The site on this target poses a mixed chemical problem. Its helices offer a greasy patch built from Leu45, Ile48, Leu52, Val65 and Ile68, but acidic residues (Asp43, Glu55, Glu56) border that patch, and a polar loop (Asn59 to Asn64) runs beside it. A binder has to bury oily side chains and also satisfy charged and polar neighbours.

The target is an acyl carrier protein from Paenibacillus, a member of the family that carries growing acyl chains during fatty acid synthesis. The binder is a nanobody, a single antibody domain that makes contact mainly through three loops, CDR1, CDR2 and CDR3. Residues are numbered sequentially along each chain shown. All structures and binding effects here are computed predictions; nothing has been measured in a laboratory.

Target sequence: MNQNNLSQDINIIRELISSLSEPSRSIDSITTELAIENDLGIDSLQFIRFILEAEERLNRNIFNVENIAEIVTVGDIFELIQK

Starting nanobody sequence: QVQLVETGGGLVQPGGSLKLSCAASGSISSILLTGWYRQAPGKQRELVATMLSNGIAFSEDSVKGRFTISRDNAKNTVYLQMNSLKPEDTAVYYCNAYETYYGRRQYWGQGTQVTVSS

Predicted structure:
């Protein structure tokens, strides 16, 4: 994956997380160490919405049953999209 | 490709119950999520409940405790048991399947009307 596509994908992921966070956060504050549920307030159903929107917007097959169970932080998501 | 056939909608009084069924057929081994959306008149379609292929279920807060999603693996059928129905549950209910191996495809059933009215 070239650098421009990865940067765009990372920005799309930050945008989705920003919009689903509770309370909401700016895109710039979405850093890799933040926990999806405990830090960002994204509950299980909101995370399913994130998965569906992320794959549609990135036009990529990223998530499966195994890796969904392993995601804890924003950084975990970024690692999946870099593969 | 995946085909989805919904049944079980109808007219019911407030407080009543209905059970929706969604039978899936075709290339179903790649399905990640099977679940239910609903669309009330003048509203956007919204996710109600969905189930991962490993059986873990998720539901909207407004239906928790009233609606239960379940699956019969032998029949490749997903169910939505709807209890304590309210007028605001009135909508067309759509079965949805999301698959990942043959592309990111969503498959939709035809919809089944649920009307909660006295």
């Amino acid at each position: 994956m070239n650098q421009n596509n990865l940067s765009q994908d990372i920005n799309i992921i930050r945008e989705l997380i920003s919009s689903l966070s509770e309370p909401s956060r700016s895109i710039d504050s979405i850093t890799t160490e933040l926990a999806i549920e405990n830090d960002l307030g994204i509950d299980s159903l909101q995370f399913i919405r994130f998965i569906l929107e992320a794959e549609e917007r990135l036009n990529r097959n990223i998530f499966n049953v195994e890796n969904i169970a392993e995601i804890v932080t924003v950084g975990d998501i970024f690692e999946l999209i870099q593969k | 490709q995946v085909q989805l056939v919904e049944t079980g909608g109808g007219l019911v009084q407030p407080g009543g119950s209905l059970k929706l069924s969604c039978a899936a057929s075709g290339s179903i081994s790649s399905i990640l999520l099977t679940g239910w959306y609903r669309q009330a008149p003048g509203k956007q379609r919204e996710l109600v409940a969905t189930m991962l292929s490993n059986g873990i279920a998720f539901s909207e807060d407004s239906v928790k405790g009233r609606f239960t999603i379940s699956r019969d693996n032998a029949k490749n059928t997903v169910y939505l048991q709807m209890n304590s129905l309210k007028p605001e549950d009135t909508a067309v209910y759509y079965c949805n399947a999301y698959e990942t191996y043959y592309g990111r495809r969503q498959y939709w059933g035809q919809g089944t009307q649920v009307t909660v009215s006295s």

Each mutant is built on the working design, which is the best predicted so far. A mutant replaces it only if its predicted binding is better.

### T50W and T100L

Problem. Tell me whether T50W with T100L affects how the nanobody binds the target.

Solution. It seems to: predicted binding weakens greatly, and the starting nanobody remains the working design. Its Thr50, in CDR2, packs against target Ile48, while Thr100, in CDR3, hydrogen-bonds to target Asn61 through its backbone. The model places neither Trp50 nor Leu100 reliably. The bulk of tryptophan may be hard to fit at 50, but the pair doesn't show which mutation does the harm.

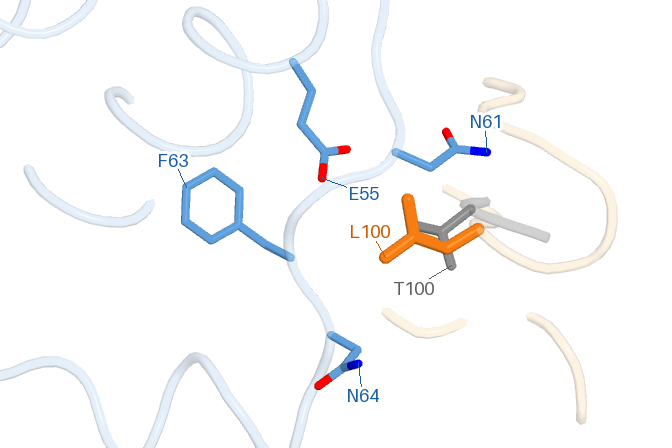
Close-up of T100L, with the variant laid onto the earlier design's pose; the old side chain is gray, the new one orange, and target residues Glu55, Asn61, Phe63 and Asn64 are blue. Only one of the repeated predictions is pictured each time, with dashes for its possible hydrogen bonds; the text follows the consensus of the predictions, so the two can differ.

### R104E and Q106H

Problem. Would you kindly say whether R104E with Q106H is a gain or a loss for binding?

Solution. Seemingly a gain: predicted binding improves, and this mutant becomes the working design. Arg104, in CDR3, starts out packed on target Glu55, Asn59 and Arg60, with hydrogen bonds to Asn59 and to the backbone of Glu55. Glu104 makes no lasting contact. His106, however, packs on target Leu52, which Gln106 never reaches. Nearby, the nanobody's Arg105 now packs on Glu55, Thr100 packs on Asn61, and the backbone of Leu47 hydrogen-bonds to Arg49; Leu32 loses Ile68. Losing Arg104 may cost little because it sits against another positive charge, Arg60. The two mutations share the credit.

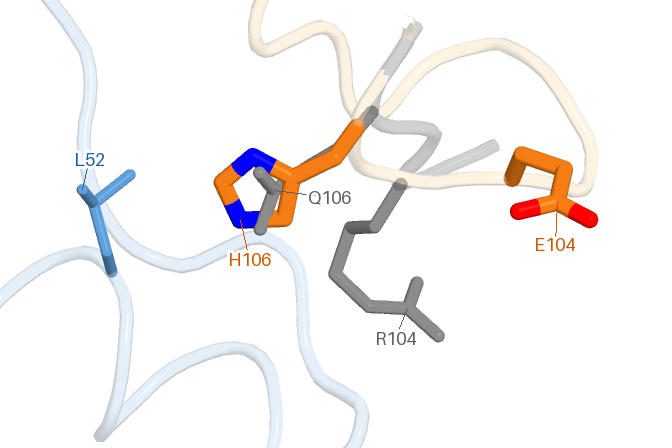
Close-up of R104E and Q106H, with the old binder laid onto the new pose and target residue Leu52 drawn.

### L52V and S53W

Problem. We would like to know whether L52V with S53W is a downgrade from the working design.

Solution. Yes, a large downgrade by prediction, so the working design stands. Both residues are in CDR2 and have only marginal roles: the nanobody's Leu52 grazes target Ile68, and Ser53 grazes target Val65. The model finds no dependable position for Val52 or Trp53. Such slight contacts don't explain so large a loss. The size of Trp53 is a possible culprit, but the pair leaves that open.

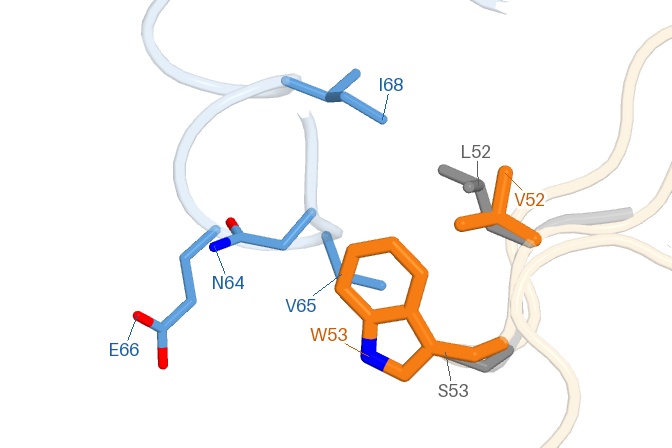
Close-up of S53W and L52V, with the variant laid onto the earlier design's pose and target residues Asn64, Val65, Glu66 and Ile68 drawn.

### T50V and F58L

Problem. Judge T50V with F58L: does binding to the target drop?

Solution. Yes, predicted binding drops, though not drastically, and the working design is kept. Thr50 lightly touches target Leu45 and Ile48; Val50 touches only Leu45. Phe58, also in CDR2, packs on Ser44, Leu45 and Ile48, and Leu58 still reaches all three. Elsewhere, the backbone hydrogen bond from Leu47 to Arg49 and the packing of Thr100 on Asn61 both disappear. Leucine is smaller than phenylalanine and has no aromatic ring, so it may fill the site less well, but the effect can't be assigned to either mutation.

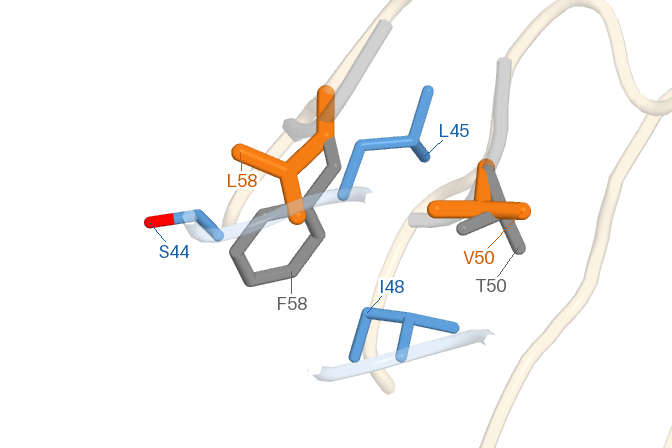
Close-up of F58L and T50V, with target residues Ser44, Leu45 and Ile48 drawn.

### L32V

Problem. Predict the direction in which L32V shifts affinity for the target.

Solution. Downward, and steeply; the working design doesn't change. Leu32, in CDR1, packs on target Asn64, at the edge of the greasy patch. Val32 has no trustworthy placement. Valine is also hydrophobic, so the likelier problem is its smaller size, which leaves less side chain to cover the surface. Here a single mutation carries the whole predicted effect.

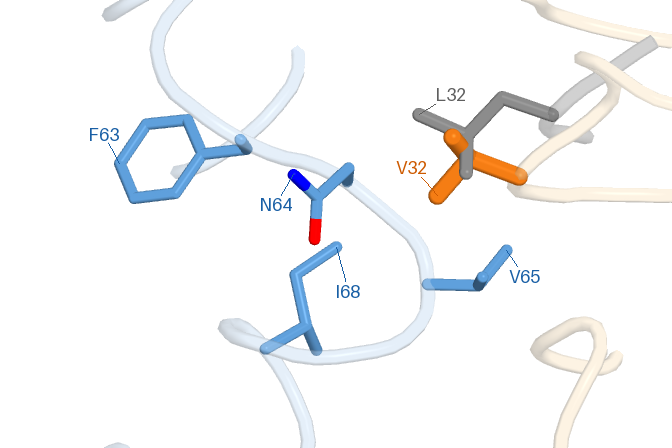
Close-up of L32V, with target residues Phe63, Asn64, Val65 and Ile68 drawn.

### L33Y and S53G

Problem. Give a verdict on L33Y with S53G: tighter, looser or the same binding?

Solution. Much looser, according to the prediction, so the working design holds. Leu33, in CDR1, packs on target Ile48 and Leu52, in the middle of the greasy patch. Ser53 only brushes Val65. Neither replacement settles into a position the model trusts. Tyr33 brings extra bulk and a polar hydroxyl to an oily spot, a plausible reason for the loss, though S53G may contribute.

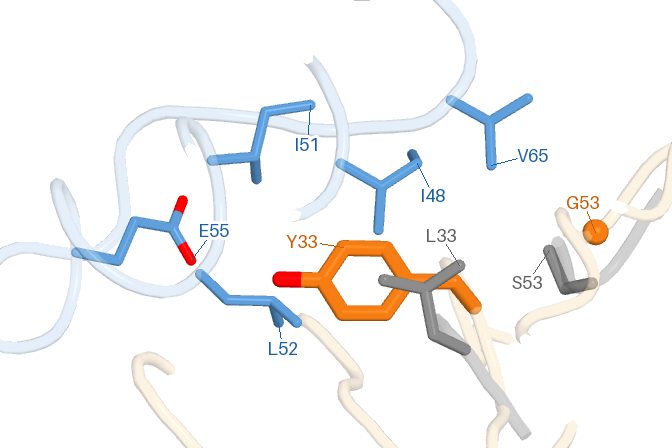
Close-up of L33Y and S53G, with target residues Ile48, Ile51, Leu52, Glu55 and Val65 drawn.

### F58D

Problem. Tell me whether F58D affects how the nanobody binds the target.

Solution. It seems to: predicted binding weakens, by a moderate margin, and the mutant is set aside. Phe58 packs on target Ser44, Leu45 and Ile48. Asp58 gains hydrogen bonds to Ser44 and to the backbone of Leu45 and still packs on Leu45, but it loses Ile48 and lies near Asp43, another negative charge. Around it, Leu32 gains Phe63 and Ile68, and Thr50 packs on Ile48. Against that, Leu47 loses both its contacts, with Leu45 and Arg49, and Asn54 loses Val65. The new hydrogen bonds probably don't repay the lost hydrophobic packing.

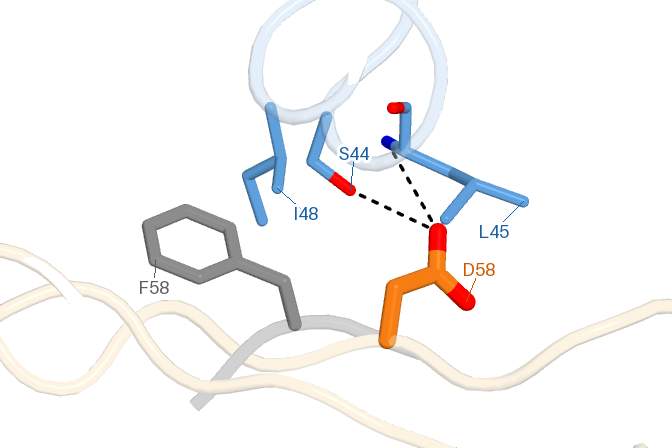
Close-up of F58D, with target residues Ser44, Leu45 and Ile48 drawn.

### L33S and S59G

Problem. Would you kindly say whether L33S with S59G is a gain or a loss for binding?

Solution. Seemingly a heavy loss, so the working design carries on. Leu33 packs on target Ile48 and Leu52, whereas Ser59, in CDR2, just grazes Leu45. The model can't place Ser33 or Gly59 with any assurance. Serine is small and polar, a poor substitute for leucine against two oily residues. That makes L33S the natural suspect, but the pair doesn't prove it.

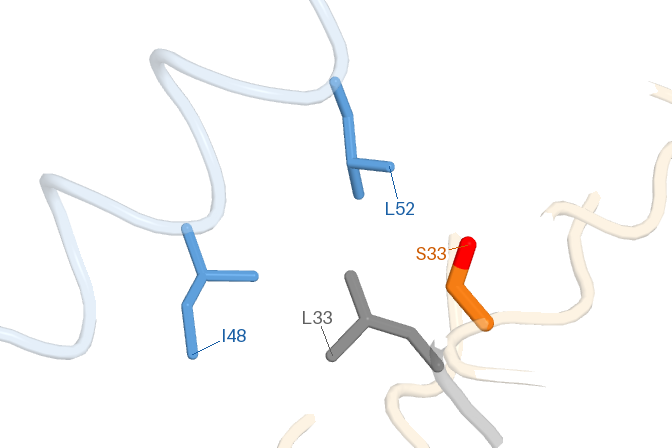
Close-up of L33S, with target residues Ile48 and Leu52 drawn.

### L33R and F58W

Problem. We would like to know whether L33R with F58W is a downgrade from the working design.

Solution. Yes, a large one by prediction, and nothing is carried forward. Leu33 covers target Ile48 and Leu52; Phe58 covers Ser44, Leu45 and Ile48. The modelled positions of Arg33 and Trp58 are both too uncertain to interpret. Placing a positive charge against Ile48 and Leu52 is likely to be costly, but the share due to F58W remains unknown.

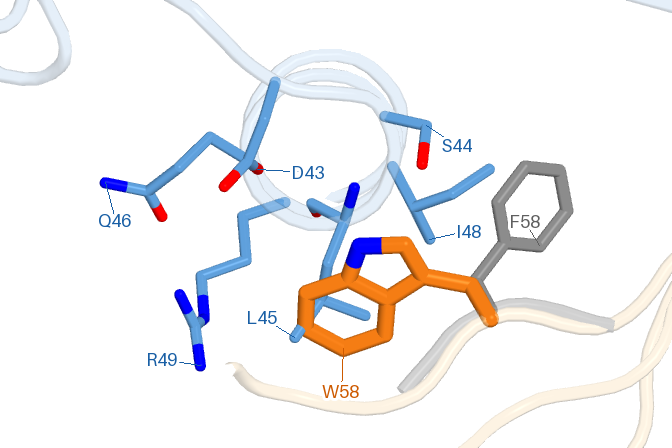
Close-up of F58W, with the variant laid onto the earlier design's pose and target residues Asp43, Ser44, Leu45, Gln46, Ile48 and Arg49 drawn.

### R105Q

Problem. Judge R105Q: does binding to the target drop?

Solution. Yes, it is predicted to drop sharply, and Arg105 stays in the working design. This CDR3 residue forms a salt bridge with target Glu55, packs on it, and hydrogen-bonds to Asn61. Gln105 has no reliable pose. Glutamine can still hydrogen-bond but carries no charge, so it can't replace the salt bridge, which probably accounts for much of the loss.

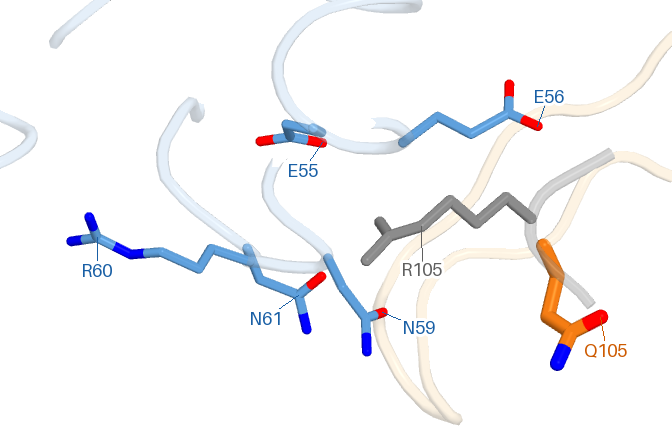
Close-up of R105Q, with the variant laid onto the earlier design's pose and target residues Glu55, Glu56, Asn59, Arg60 and Asn61 drawn.

### L32N and F58W

Problem. Predict the direction in which L32N with F58W shifts affinity for the target.

Solution. Downward, by a large margin; the working design is unchanged. Leu32 packs on target Asn64, and Phe58 on Ser44, Leu45 and Ile48. Confidence in the placement of Asn32 and Trp58 is lacking. Asparagine gives up the hydrophobic character of leucine, which may hurt, but F58W again arrives with a partner, so its own effect can't be read.

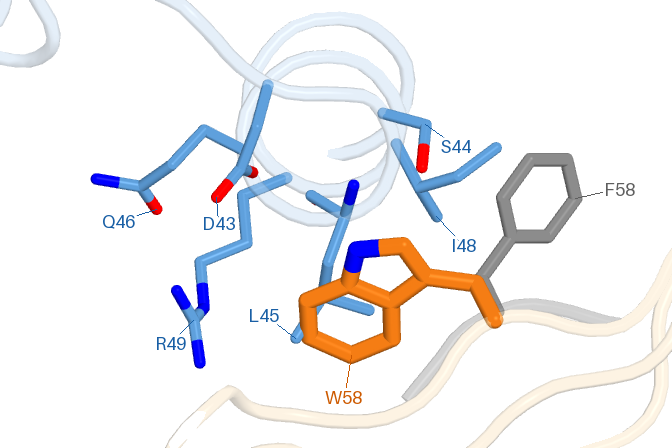
Close-up of F58W, with the variant laid onto the earlier design's pose and target residues Asp43, Ser44, Leu45, Gln46, Ile48 and Arg49 drawn.

### T100Y

Problem. Give a verdict on T100Y: tighter, looser or the same binding?

Solution. Far looser, by prediction, so Thr100 remains. It packs on target Asn61 and hydrogen-bonds to it through its backbone. Tyr100 packs on Asn64 instead, and both contacts with Asn61 vanish. Leu32 gains Ile68, but Arg105 loses its packing on Glu55. The larger side chain probably disturbs the way this part of CDR3 sits on the loop.

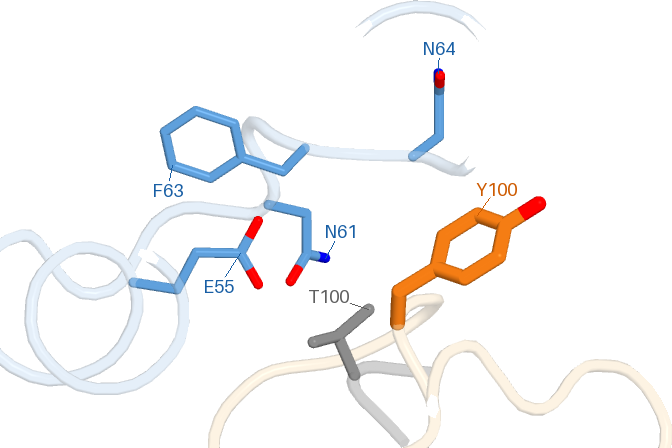
Close-up of T100Y, with target residues Glu55, Asn61, Phe63 and Asn64 drawn.

### L32F

Problem. Tell me whether L32F affects how the nanobody binds the target.

Solution. It seems to: predicted binding improves, and L32F joins the working design. Leu32 packs only on target Asn64, while Phe32 spreads over Phe63, Asn64, Val65 and Ile68. The backbone hydrogen bond from Thr100 to Asn61 is lost. A larger, aromatic, hydrophobic side chain suits this oily edge, and the added packing plausibly outweighs the lost bond.

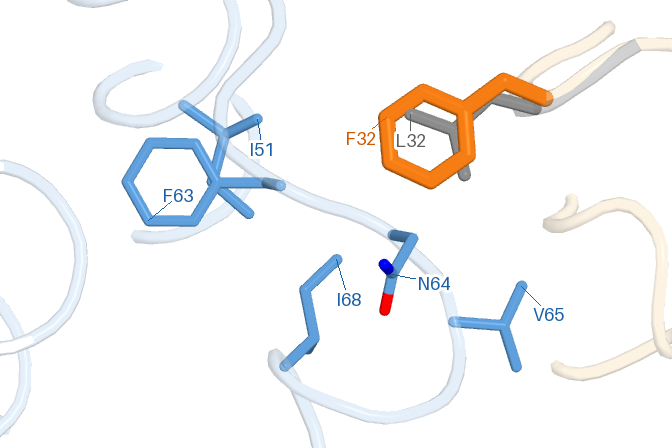
Close-up of L32F, with target residues Ile51, Phe63, Asn64, Val65 and Ile68 drawn.

### F58D and Y101E

Problem. Would you kindly say whether F58D with Y101E is a gain or a loss for binding?

Solution. Seemingly a loss, of moderate size, so the working design keeps Phe58 and Tyr101. Phe58 now packs on target Ser44 and Ile48. Asp58 hydrogen-bonds to Ser44 and to the backbone of Leu45 and packs on Leu45, but gives up Ile48, which Thr50 picks up. Position 101, in CDR3, has no steady contact before or after. As with F58D alone, polar bonds appear not to make up for the missing aromatic ring, though Y101E may also play a part.

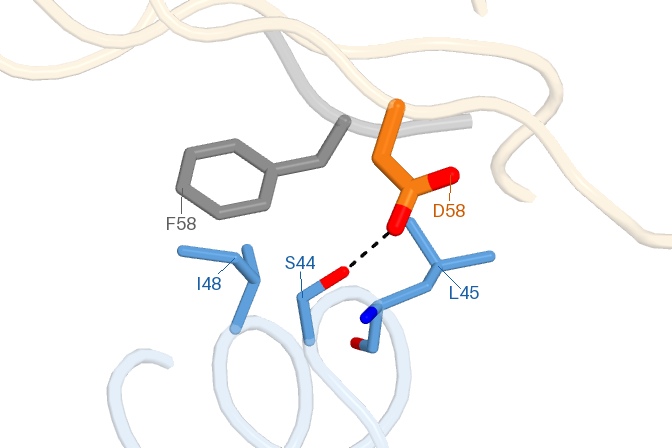
Close-up of F58D, with target residues Ser44, Leu45 and Ile48 drawn.

### F32P and L33Y

Problem. We would like to know whether F32P with L33Y is a downgrade from the working design.

Solution. Yes, a severe one by prediction, and the working design survives intact. Phe32 packs on target Phe63, Asn64, Val65 and Ile68, and Leu33 beside it packs on Ile48 and Leu52. Neither Pro32 nor Tyr33 is placed convincingly. Proline is smaller and lacks the aromatic ring, so much of the packing at 32 is probably lost; the pair doesn't separate this from the effect of L33Y.

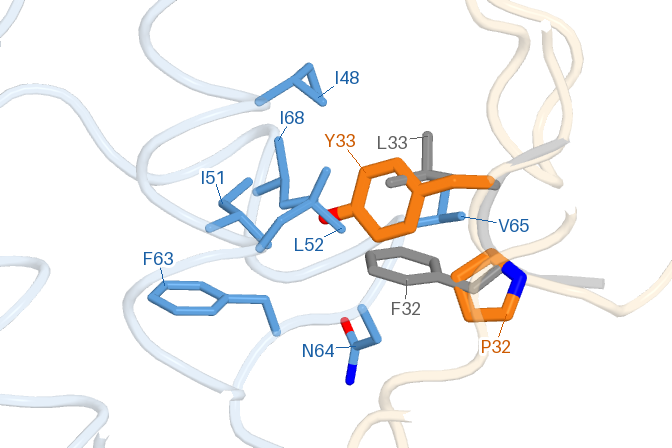
Close-up of L33Y and F32P, with the variant laid onto the earlier design's pose and target residues Ile48, Ile51, Leu52, Phe63, Asn64, Val65 and Ile68 drawn.

### N54I

Problem. Judge N54I: does binding to the target drop?

Solution. Yes, the predicted drop is large, and Asn54 is retained. This CDR2 residue packs on target Val65. An oily isoleucine might seem a good partner for valine, yet the model gives Ile54 no secure position. The contacts don't explain the result.

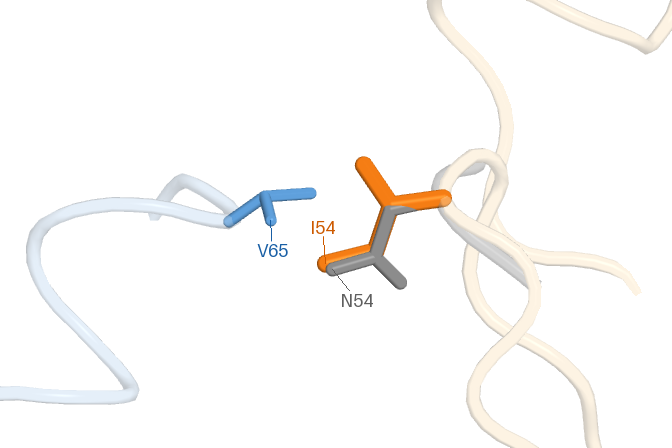
Close-up of N54I, with the variant laid onto the earlier design's pose and target residue Val65 drawn.

### A57T and E99R

Problem. Predict the direction in which A57T with E99R shifts affinity for the target.

Solution. Upward; predicted affinity rises, and the mutant becomes the working design. Position 57, in CDR2, has no steady contact with either residue. Glu99, in CDR3, has none either, but Arg99 forms a salt bridge with target Glu55, packs on Asn61 and hydrogen-bonds to the backbone of Phe63. In exchange, Phe32 loses Val65, Thr100 loses its packing on Asn61, and Arg105 loses a hydrogen bond to the backbone of Glu55. A positive charge suits acidic Glu55, so E99R is the likelier source of the gain, although A57T isn't tested separately.

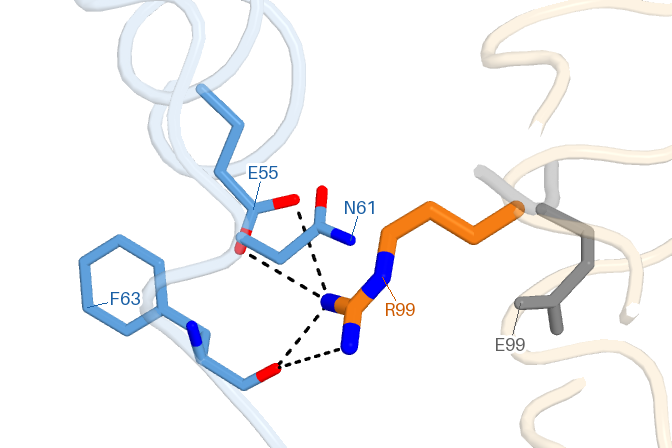
Close-up of E99R, with target residues Glu55, Asn61 and Phe63 drawn.

### The best design

The last working design is the best overall, with a large predicted improvement over the starting nanobody. It carries L32F, A57T, E99R, R104E and Q106H.

Final nanobody sequence: QVQLVETGGGLVQPGGSLKLSCAASGSISSIFLTGWYRQAPGKQRELVATMLSNGITFSEDSVKGRFTISRDNAKNTVYLQMNSLKPEDTAVYYCNAYRTYYGERHYWGQGTQVTVSS

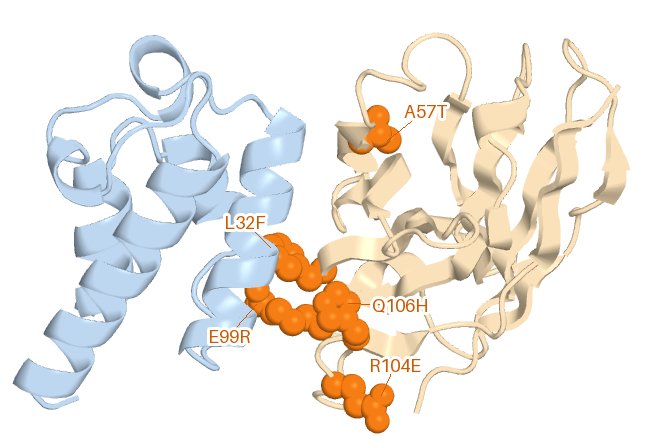
The whole final complex, with the target pale blue, the binder pale orange, and the side chains that differ from the start shown as orange spheres.

### What this target wants from a binder

The predictions favor oily side chains over the helical patch. Position 32 does best with a large aromatic: phenylalanine beats leucine, and valine alone is much worse. Position 33 seems to want leucine on Ile48 and Leu52; tyrosine, serine and arginine all accompany large losses, though always with a second mutation. Position 58 favors phenylalanine over aspartate, while leucine and tryptophan look unpromising but are never tested alone.

Around Glu55, the predictions favor positive charge. Arg105 is hard to replace with neutral glutamine, and Arg99 probably adds a second salt bridge. More arginine isn't always better, however: R104E is part of an improved pair. Nearby, Tyr98 packs on Leu52 and hydrogen-bonds to Glu55, but no mutation tests it.

Some places call for restraint. Thr100 and Asn54 are best left alone, since tyrosine at the first and isoleucine at the second are each predicted to cost a great deal. Bulk at 50 or 53 is also suspect, though only from paired mutations. Finally, avoid trading hydrophobic packing for polar bonds near Ser44, where Asp43 makes another negative charge a further risk.